# Designing a Nanobody Against a Eubacteriales Transcriptional Regulator

The target is a transcriptional regulator from Eubacteriales, possibly a single domain of it.

Target sequence: MKEKLTGYLKMIGKNQGELAKILDIQENTLSFKINGKKDFKMSEMIAITKLIKTKLPNVTMDEIFFKQ

Starting nanobody, numbered sequentially along the chain: DVQLVESGGGSVQAGGSLRLSCAASGKTLSSFYMGWFRQAPGKEREGVAAGDPRENIFYYADSVKGRFTVSLDNAENTVYLQMNSLKPEDTALYYCAAERKNSTRADSYRDADYWGQGTQVTVSS

The two are predicted to dock like this:
Amino acid sequence: MKEKLTGYLKMIGKNQGELAKILDIQENTLSFKINGKKDFKMSEMIAITKLIKTKLPNVTMDEIFFKQ
Amino acid sequence: DVQLVESGGGSVQAGGSLRLSCAASGKTLSSFYMGWFRQAPGKEREGVAAGDPRENIFYYADSVKGRFTVSLDNAENTVYLQMNSLKPEDTALYYCAAERKNSTRADSYRDADYWGQGTQVTVSS
């Protein structure tokens, strides 16, 4: 998950700090979630999927969060 | 005070269709982010669809995209999952889940505020 999410963010021109602001959470909380130490909330998964689809419309929530 | 009640599961042959219902009580659908999830035997629970009923926008797992559609009936406070072109790999226990939009308790989709009991879908080849 970490490599996929980070890679998709780079493709759309965003970094973790910008994502943390968009989600309204602390950067260290986001880091824990990206590294798999905490799961994402439904609201966070929806927001991240919506953000990535603005430039990569074929990327799915499953590819971001649930695959490998 | 908030309850989710699923119905509509059953057995169908491959290529068939089913419509699952998730009736909510206690609060209107617009109070929640809503999701459909499924769990096949021996597998972890996976997301099928999730979205915001207020915006009527839903996102789907790649494995179901184009085959499954979420719809709403606000008068009945109910979310539906229309499942078309069913495949044996869709066999699973299906759950609806709700996360309050101002929730501070939920820290993951697995910890959504409310869950249905699940409804079994079985697709035979």

All structures and binding effects here are computed estimates that have not been tested by experiment.

## The three CDR loops

Trial 1 makes G51M in the binder's CDR2. The starting design, our baseline, cannot be placed reliably on the target, so its residues have no known partners. The predicted interface for G51M is likely worse than that of the baseline. The variant's position is also uncertain, leaving no contacts to explain the loss.

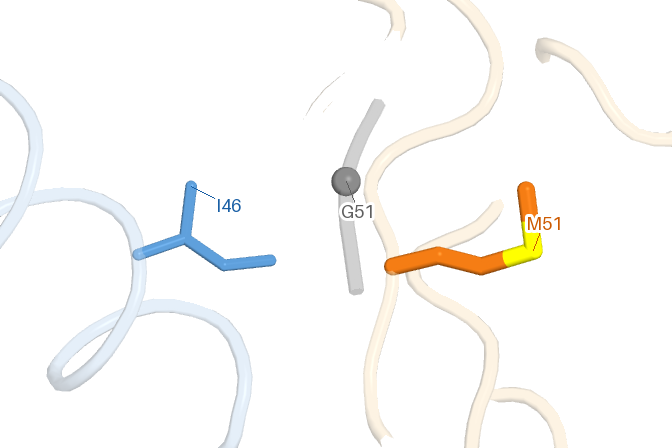
G51M near target Ile46, with the old side chain in gray, the new one in orange and target residues in blue. Throughout, dashed lines are the polar contacts of just the one model drawn; the text follows the consensus of the predictions, so the two can differ.

Trial 2 replaces the aromatic Tyr33 of CDR1 with a branched hydrocarbon, Y33I. Relative to the baseline, Y33I is predicted to bind about the same. Ile33 rests against target Met42 and Ser43, but this brings no clear gain and the substitution is not kept.

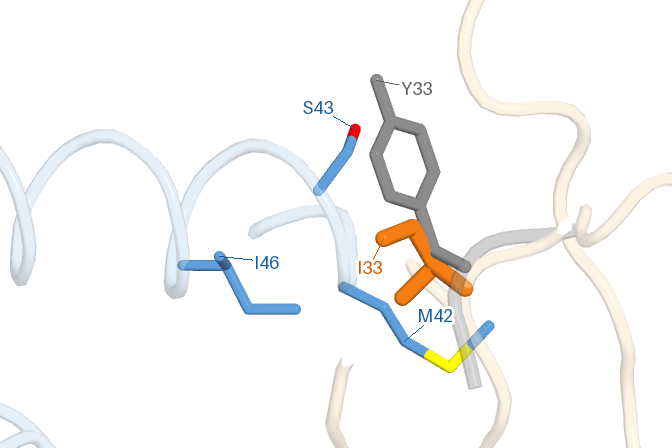
Y33I with target Met42, Ser43 and Ile46.

Trial 3 removes a negative charge from CDR3 with D107Q. The computed result is a binder likely on par with the baseline. Gln107 only brushes target Lys33, Asp39, Phe40 and Lys41, perhaps too lightly to matter. Asp107 stays.

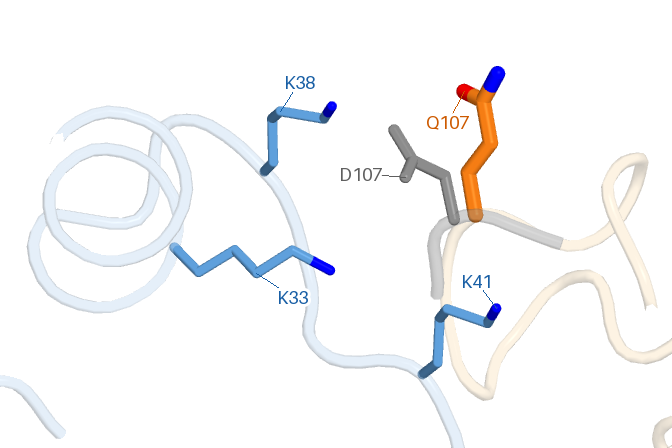
D107Q with target Lys33, Lys38 and Lys41.

Trial 4 combines Y33T with A106Y, shrinking a CDR1 side chain and enlarging one in CDR3. According to the prediction, the pair makes the binder worse at holding the target. No dependable arrangement emerges, and neither substitution can be singled out.

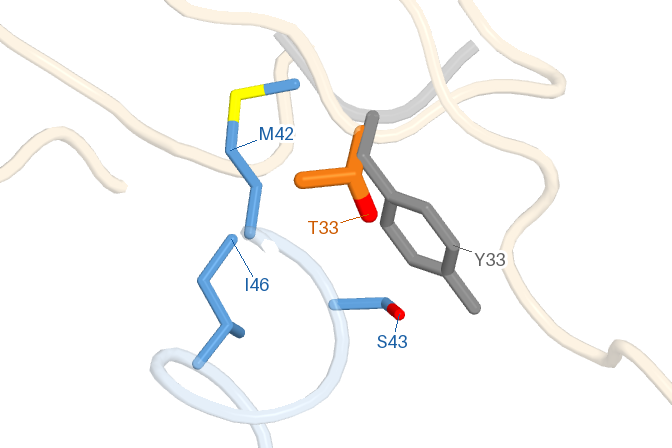
Y33T with target Met42, Ser43 and Ile46.

Trial 5 makes E55Q in CDR2, keeping the shape of Glu55 while removing its charge. With E55Q in place, the binder is expected to underperform the baseline. Its placement remains unclear, but so conservative a change suggests that the charge itself is useful.

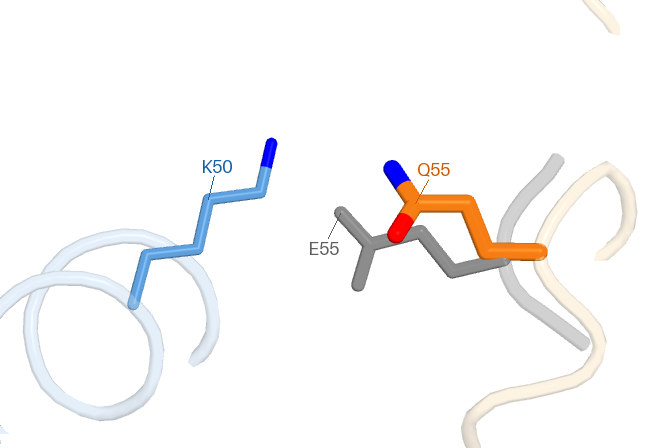
E55Q near target Lys50, with the old binder overlaid on the new pose.

Trial 6 puts hydrophobic side chains into CDR1 and CDR3 with Y33L and D107W. The pair is predicted to weaken binding to the target. The added hydrophobic surface fails to settle the binder in one position, and the cause of the loss is unresolved.

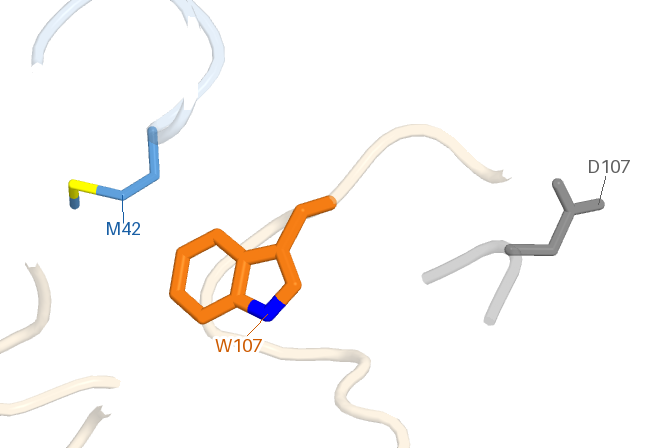
D107W near target Met42, with the old binder overlaid on the new pose.

Trial 7 exchanges two small polar CDR3 residues for aromatics, D107Y and S108Y. The modelled interface is likely worse than that of the baseline. There are again no trustworthy contacts, though two adjacent rings may be hard for this loop to accommodate.

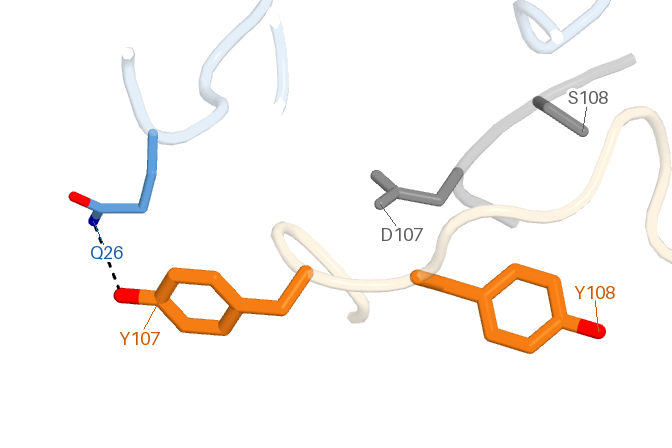
D107Y and S108Y with target Gln26, the old binder overlaid on the new pose.

Trial 8 makes P53V in CDR2, replacing a proline whose ring restricts the backbone. Relative to the baseline, P53V is predicted to bind better, and it becomes the new baseline. The binder now has an interpretable position on the target, yet Val53 makes no consistent contact. The benefit is presumably indirect, perhaps a loop shape that presents the neighboring residues better.

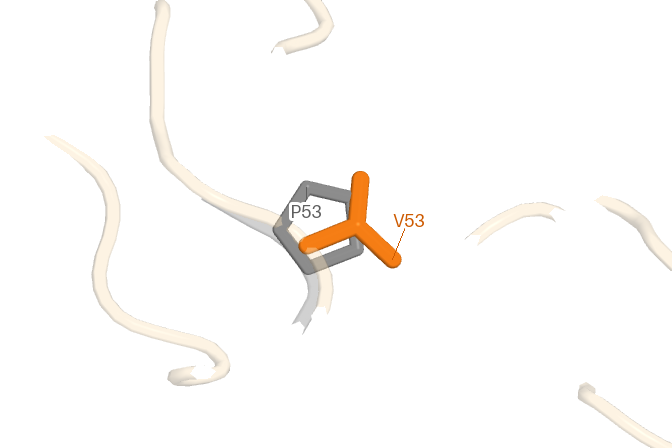
P53V, with no target residue close enough to be drawn.

## The target surface from Asp39 to Phe66

Trial 9 pairs G51I with Y109F. In the baseline, Gly51 grazes target Ile46. Tyr109 in CDR3 lies against target Asp39, Met45 and Phe66 and forms a backbone-to-backbone hydrogen bond with Phe40. The computed result is a binder likely far looser than the baseline, with no reliable placement.

Phenylalanine retains the ring and backbone groups of tyrosine, so the contacts do not readily explain this. Since G51M also fared poorly, position 51 may lack room for a side chain, although the lost hydroxyl could contribute.

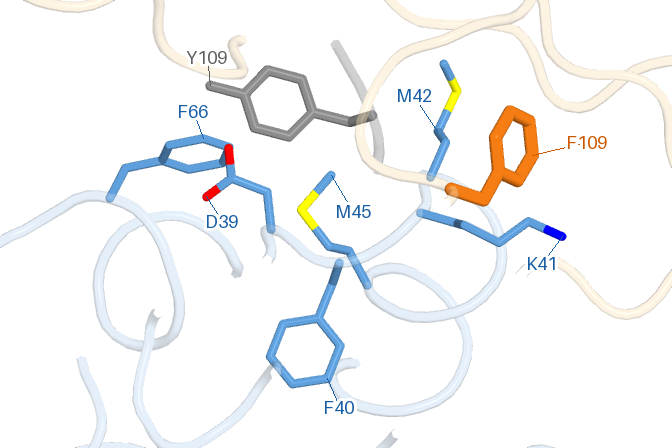
Y109F with target Asp39, Phe40, Met45 and Phe66, the variant overlaid on the baseline pose.

Trial 10 combines A50N and S108K. Ala50 in CDR2 sits against target Ile46 and Met61, while Ser108 meets target Asp39. According to the prediction, the pair makes the binder much worse at holding the target, and its position becomes uncertain. Asparagine may be too large and polar for the hydrophobic spot at 50. Lysine could in principle pair with Asp39, but any such benefit does not rescue this variant.

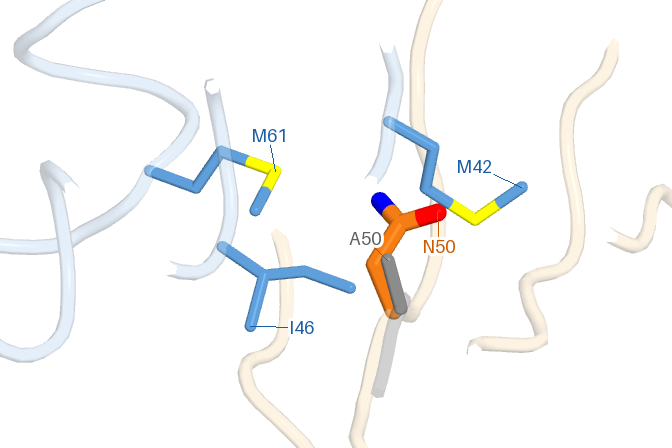
A50N with target Met42, Ile46 and Met61.

Trial 11 makes Y33V and D107F. Tyr33 covers target Ser43 and Ile46, and Asp107 has a salt bridge to target Lys38 and a backbone hydrogen bond to Lys33. With both substitutions in place, the binder is expected to underperform the baseline. No firm contacts can be assigned. Phenylalanine cannot form the salt bridge and valine offers less surface, so either may be costly.

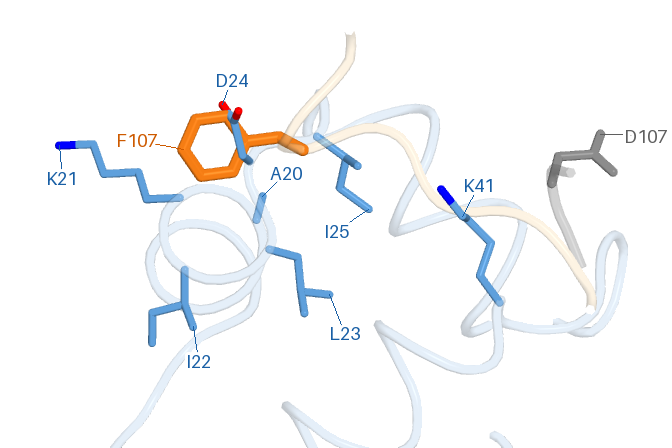
D107F with target Ala20 through Ile25 and Lys41, the variant overlaid on the baseline pose.

Trial 12 combines Y33R with E99L. Tyr33 lies over target Ser43 and Ile46. Glu99 in CDR3 nestles against target Lys41 and Met42, hydrogen bonding to the backbone of Met42 and Ser43 and to the Ser43 side chain. The pair is predicted to weaken binding greatly, and the docking becomes unreliable.

Met42 and Ser43 begin a helix, where exposed backbone NH groups suit a carboxylate. Leucine cannot accept those hydrogen bonds, a plausible cause of the loss, though arginine beside Ile46 may share the blame.

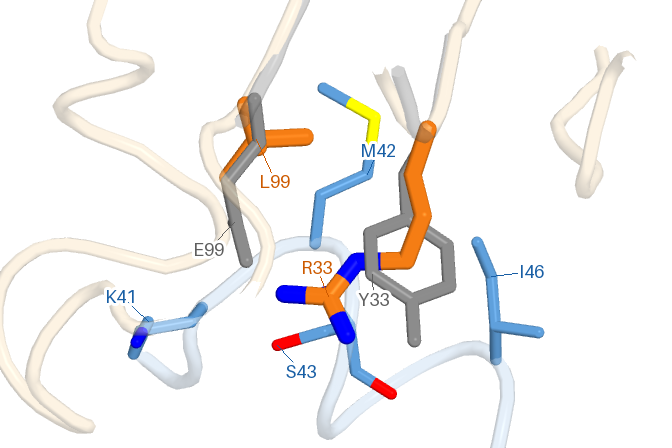
E99L and Y33R with target Lys41, Met42, Ser43 and Ile46, the variant overlaid on the baseline pose.

Trial 13 makes Y59R and S108N. Tyr59 in CDR2 stretches along a target helix, touching Ile46, Thr49, Lys50 and Lys53, while Ser108 adjoins Asp39. The predicted interface is likely worse than that of the baseline, and its geometry is uncertain. Arginine would replace a flat ring with a positive charge beside two lysines, but its effect cannot be separated from that of Asn108.

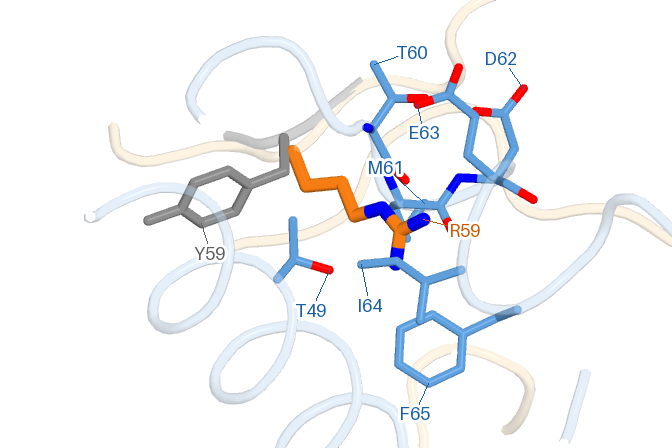
Y59R with target Thr49, Thr60, Met61 and Asp62, the variant overlaid on the baseline pose.

## CDR3 and its neighbors beside target Asp39, Lys41 and Met42

Trial 14 pairs L29I with A112F. Leu29 in CDR1 has no regular target partner, and Ala112 in CDR3 just reaches target Met42. Relative to the baseline, the variant is predicted to bind far worse. It has no well-defined position. A phenyl ring may overfill the space beside Met42, or Ile29 may disturb CDR1 from within.

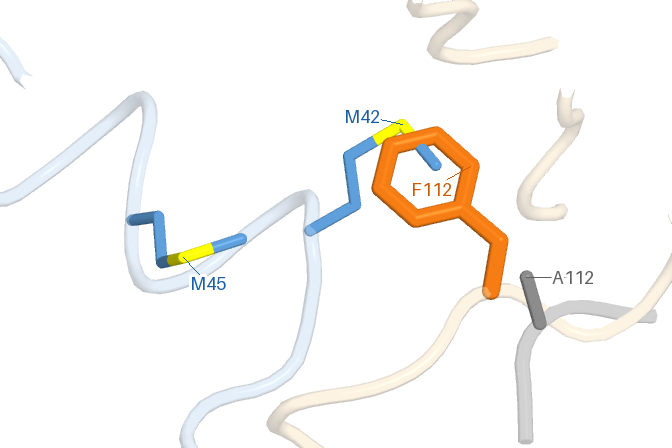
A112F with target Met42 and Met45, the variant overlaid on the baseline pose.

Trial 15 adds a hydroxyl with A106S, at a residue that lightly touches target Lys41. The computed result is a binder likely looser than the baseline. Its placement becomes doubtful, which the marginal contact of Ala106 does not explain.

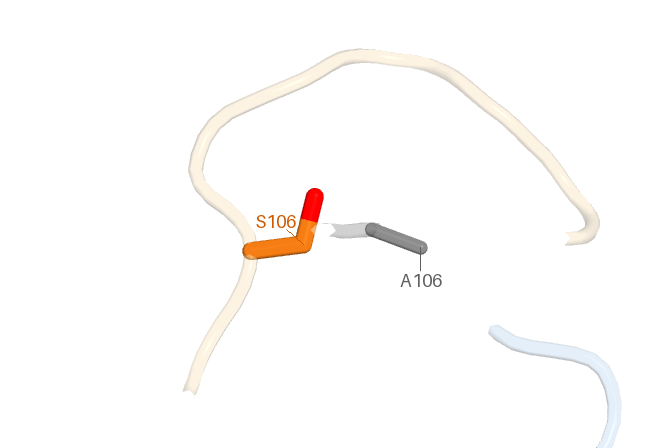
A106S overlaid on the baseline pose, with no target residue close enough to be drawn.

Trial 16 combines A106S with A112P. The two alanines make only glancing contact with target Lys41 and Met42, respectively. According to the prediction, the pair makes the binder far better at holding the target, and both substitutions enter the baseline.

Ser106 still only skims Lys41, whereas Pro112 sits firmly against Met42. Because A106S alone was unfavorable, the comparison points to proline, at least alongside Ser106. Its compact ring plausibly fills space that phenylalanine would crowd, and it may also stiffen CDR3.

Elsewhere, Tyr59 gains target Met61, and the binder's framework Asp62 hydrogen bonds to target Thr60 while approaching the like-charged target Asp62. Binder Ala61 loses target Asp62, Glu99 loses its close fit against Met42, and Asp107 gives up its hydrogen bond to target Lys33.

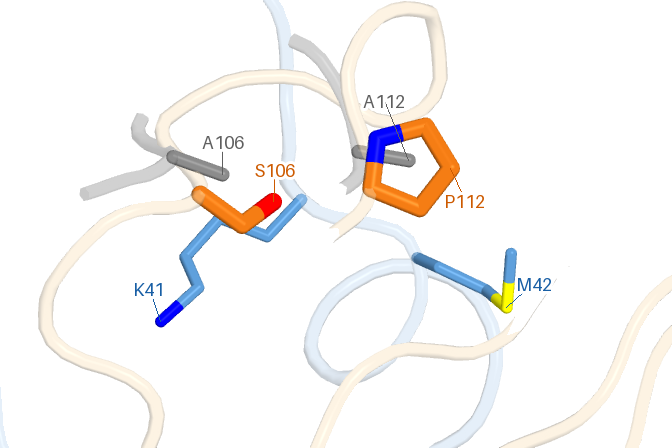
A112P and A106S with target Lys41 and Met42.

Trial 17 replaces two CDR3 arginines through R100D and R110N. Arg100 has no persistent target contact, while Arg110 forms a salt bridge with target Asp39. With both substitutions in place, the binder is expected to outperform the baseline, and the pair is carried forward.

Neither new residue contacts the target consistently, so the gain comes despite a lost salt bridge. Tyr33 picks up target Met42 and binder Asp62 reaches target Lys67. Meanwhile, binder Asp62 fits less closely against Thr60, Tyr109 leaves Asp39, and Ser103 loses a backbone hydrogen bond to Lys41. A more negative binder may suit this lysine-rich surface, although neither substitution is tested alone.

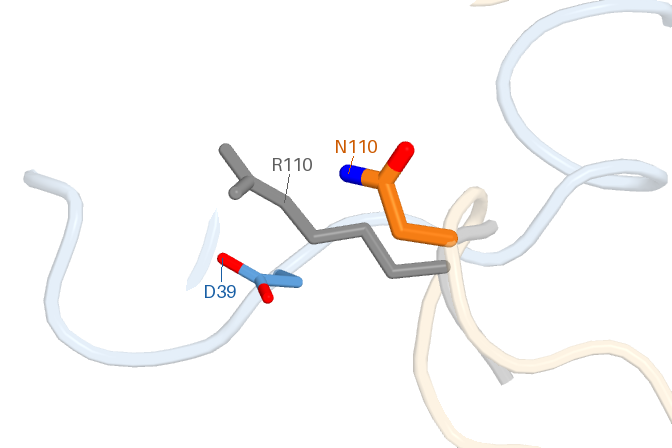
R110N with target Asp39.

Trial 18 makes G35L and S108N. Gly35 in CDR1 is at the limit of contact with target Met42, and Ser108 now both touches and hydrogen bonds to target Asp39. The pair is predicted to weaken binding sharply, leaving no credible docking. Leucine may crowd Met42. Asn108 has now appeared in two unfavorable pairs and may fit Asp39 less well than serine does.

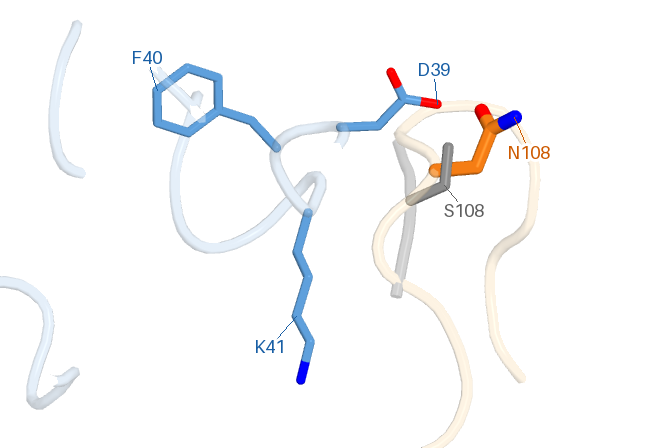
S108N with target Asp39, Phe40 and Lys41.

Trial 19 introduces opposite charges with Y33E and S106K. Tyr33 spans target Met42, Ser43 and Ile46, and Ser106 lies at the edge of target Lys41. The modelled interface is likely far worse than that of the baseline, and the binder's position is again unresolved. Glutamate would put a charge against largely hydrophobic surface, while Lys106 could repel Lys41. Either or both may be responsible.

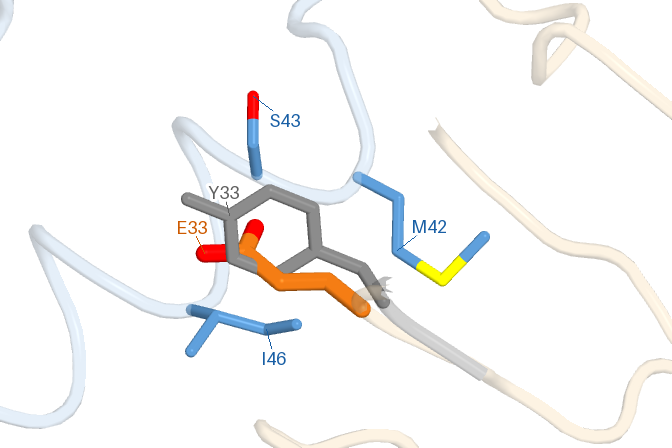
Y33E with target Met42, Ser43 and Ile46.

## The complete interface

The best design overall comes from trial 17 and carries P53V, R100D, A106S, R110N and A112P. It is predicted to bind far better than the starting nanobody, with a confidently modelled interface.

Final sequence: DVQLVESGGGSVQAGGSLRLSCAASGKTLSSFYMGWFRQAPGKEREGVAAGDVRENIFYYADSVKGRFTVSLDNAENTVYLQMNSLKPEDTALYYCAAEDKNSTRSDSYNDPDYWGQGTQVTVSS

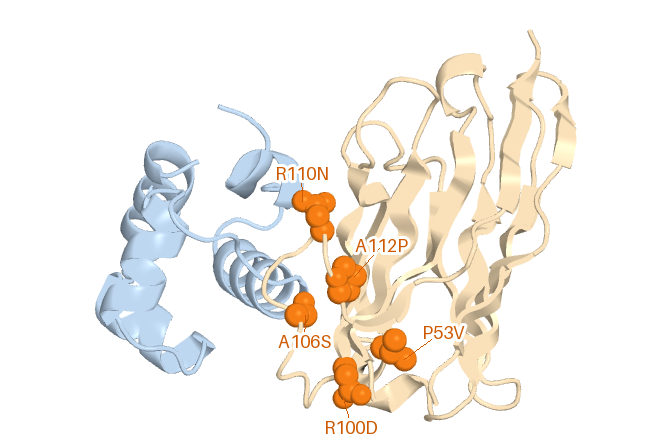
The final complex, with the target in pale blue, the binder in pale orange and the side chains that differ from the start as orange spheres.

The predictions favor a binder that surrounds target Met42 and Ile46 with well-fitted nonpolar surface. Binder Tyr33, Phe37, Tyr109 and Pro112 gather around Met42, while Tyr33, Ala50 and Tyr59 cover Ile46. The tyrosine rings extend this patch, with Tyr109 reaching target Met45 and Phe66 and Tyr59 following the helix to Lys53 and touching Met61. Position 112 appears to suit a compact ring.

The favored polar contacts include a carboxylate at binder position 99, which caps the helix at Met42 and Ser43 and pairs with Lys41. Acidic binder residues at 55 and 62 pair with target Lys50 and Lys67. Ser108 offers a small hydrogen-bonding group to Asp39, and the Tyr109 backbone bonds to Phe40. Two like-charge approaches remain, between the two Asp62 residues and between binder Lys65 and target Lys53.

The predictions disfavor added bulk at binder positions 35, 50, 51 and 108, aromatics at 107, charge at 33, loss of the acids at 55 and 99, and new positive charge near target lysines. Most of these cautions come from paired substitutions and are tentative. Positions without steady target contact also matter, since the favored design has valine at 53 and sheds arginines at 100 and 110, possibly improving loop shape and overall charge.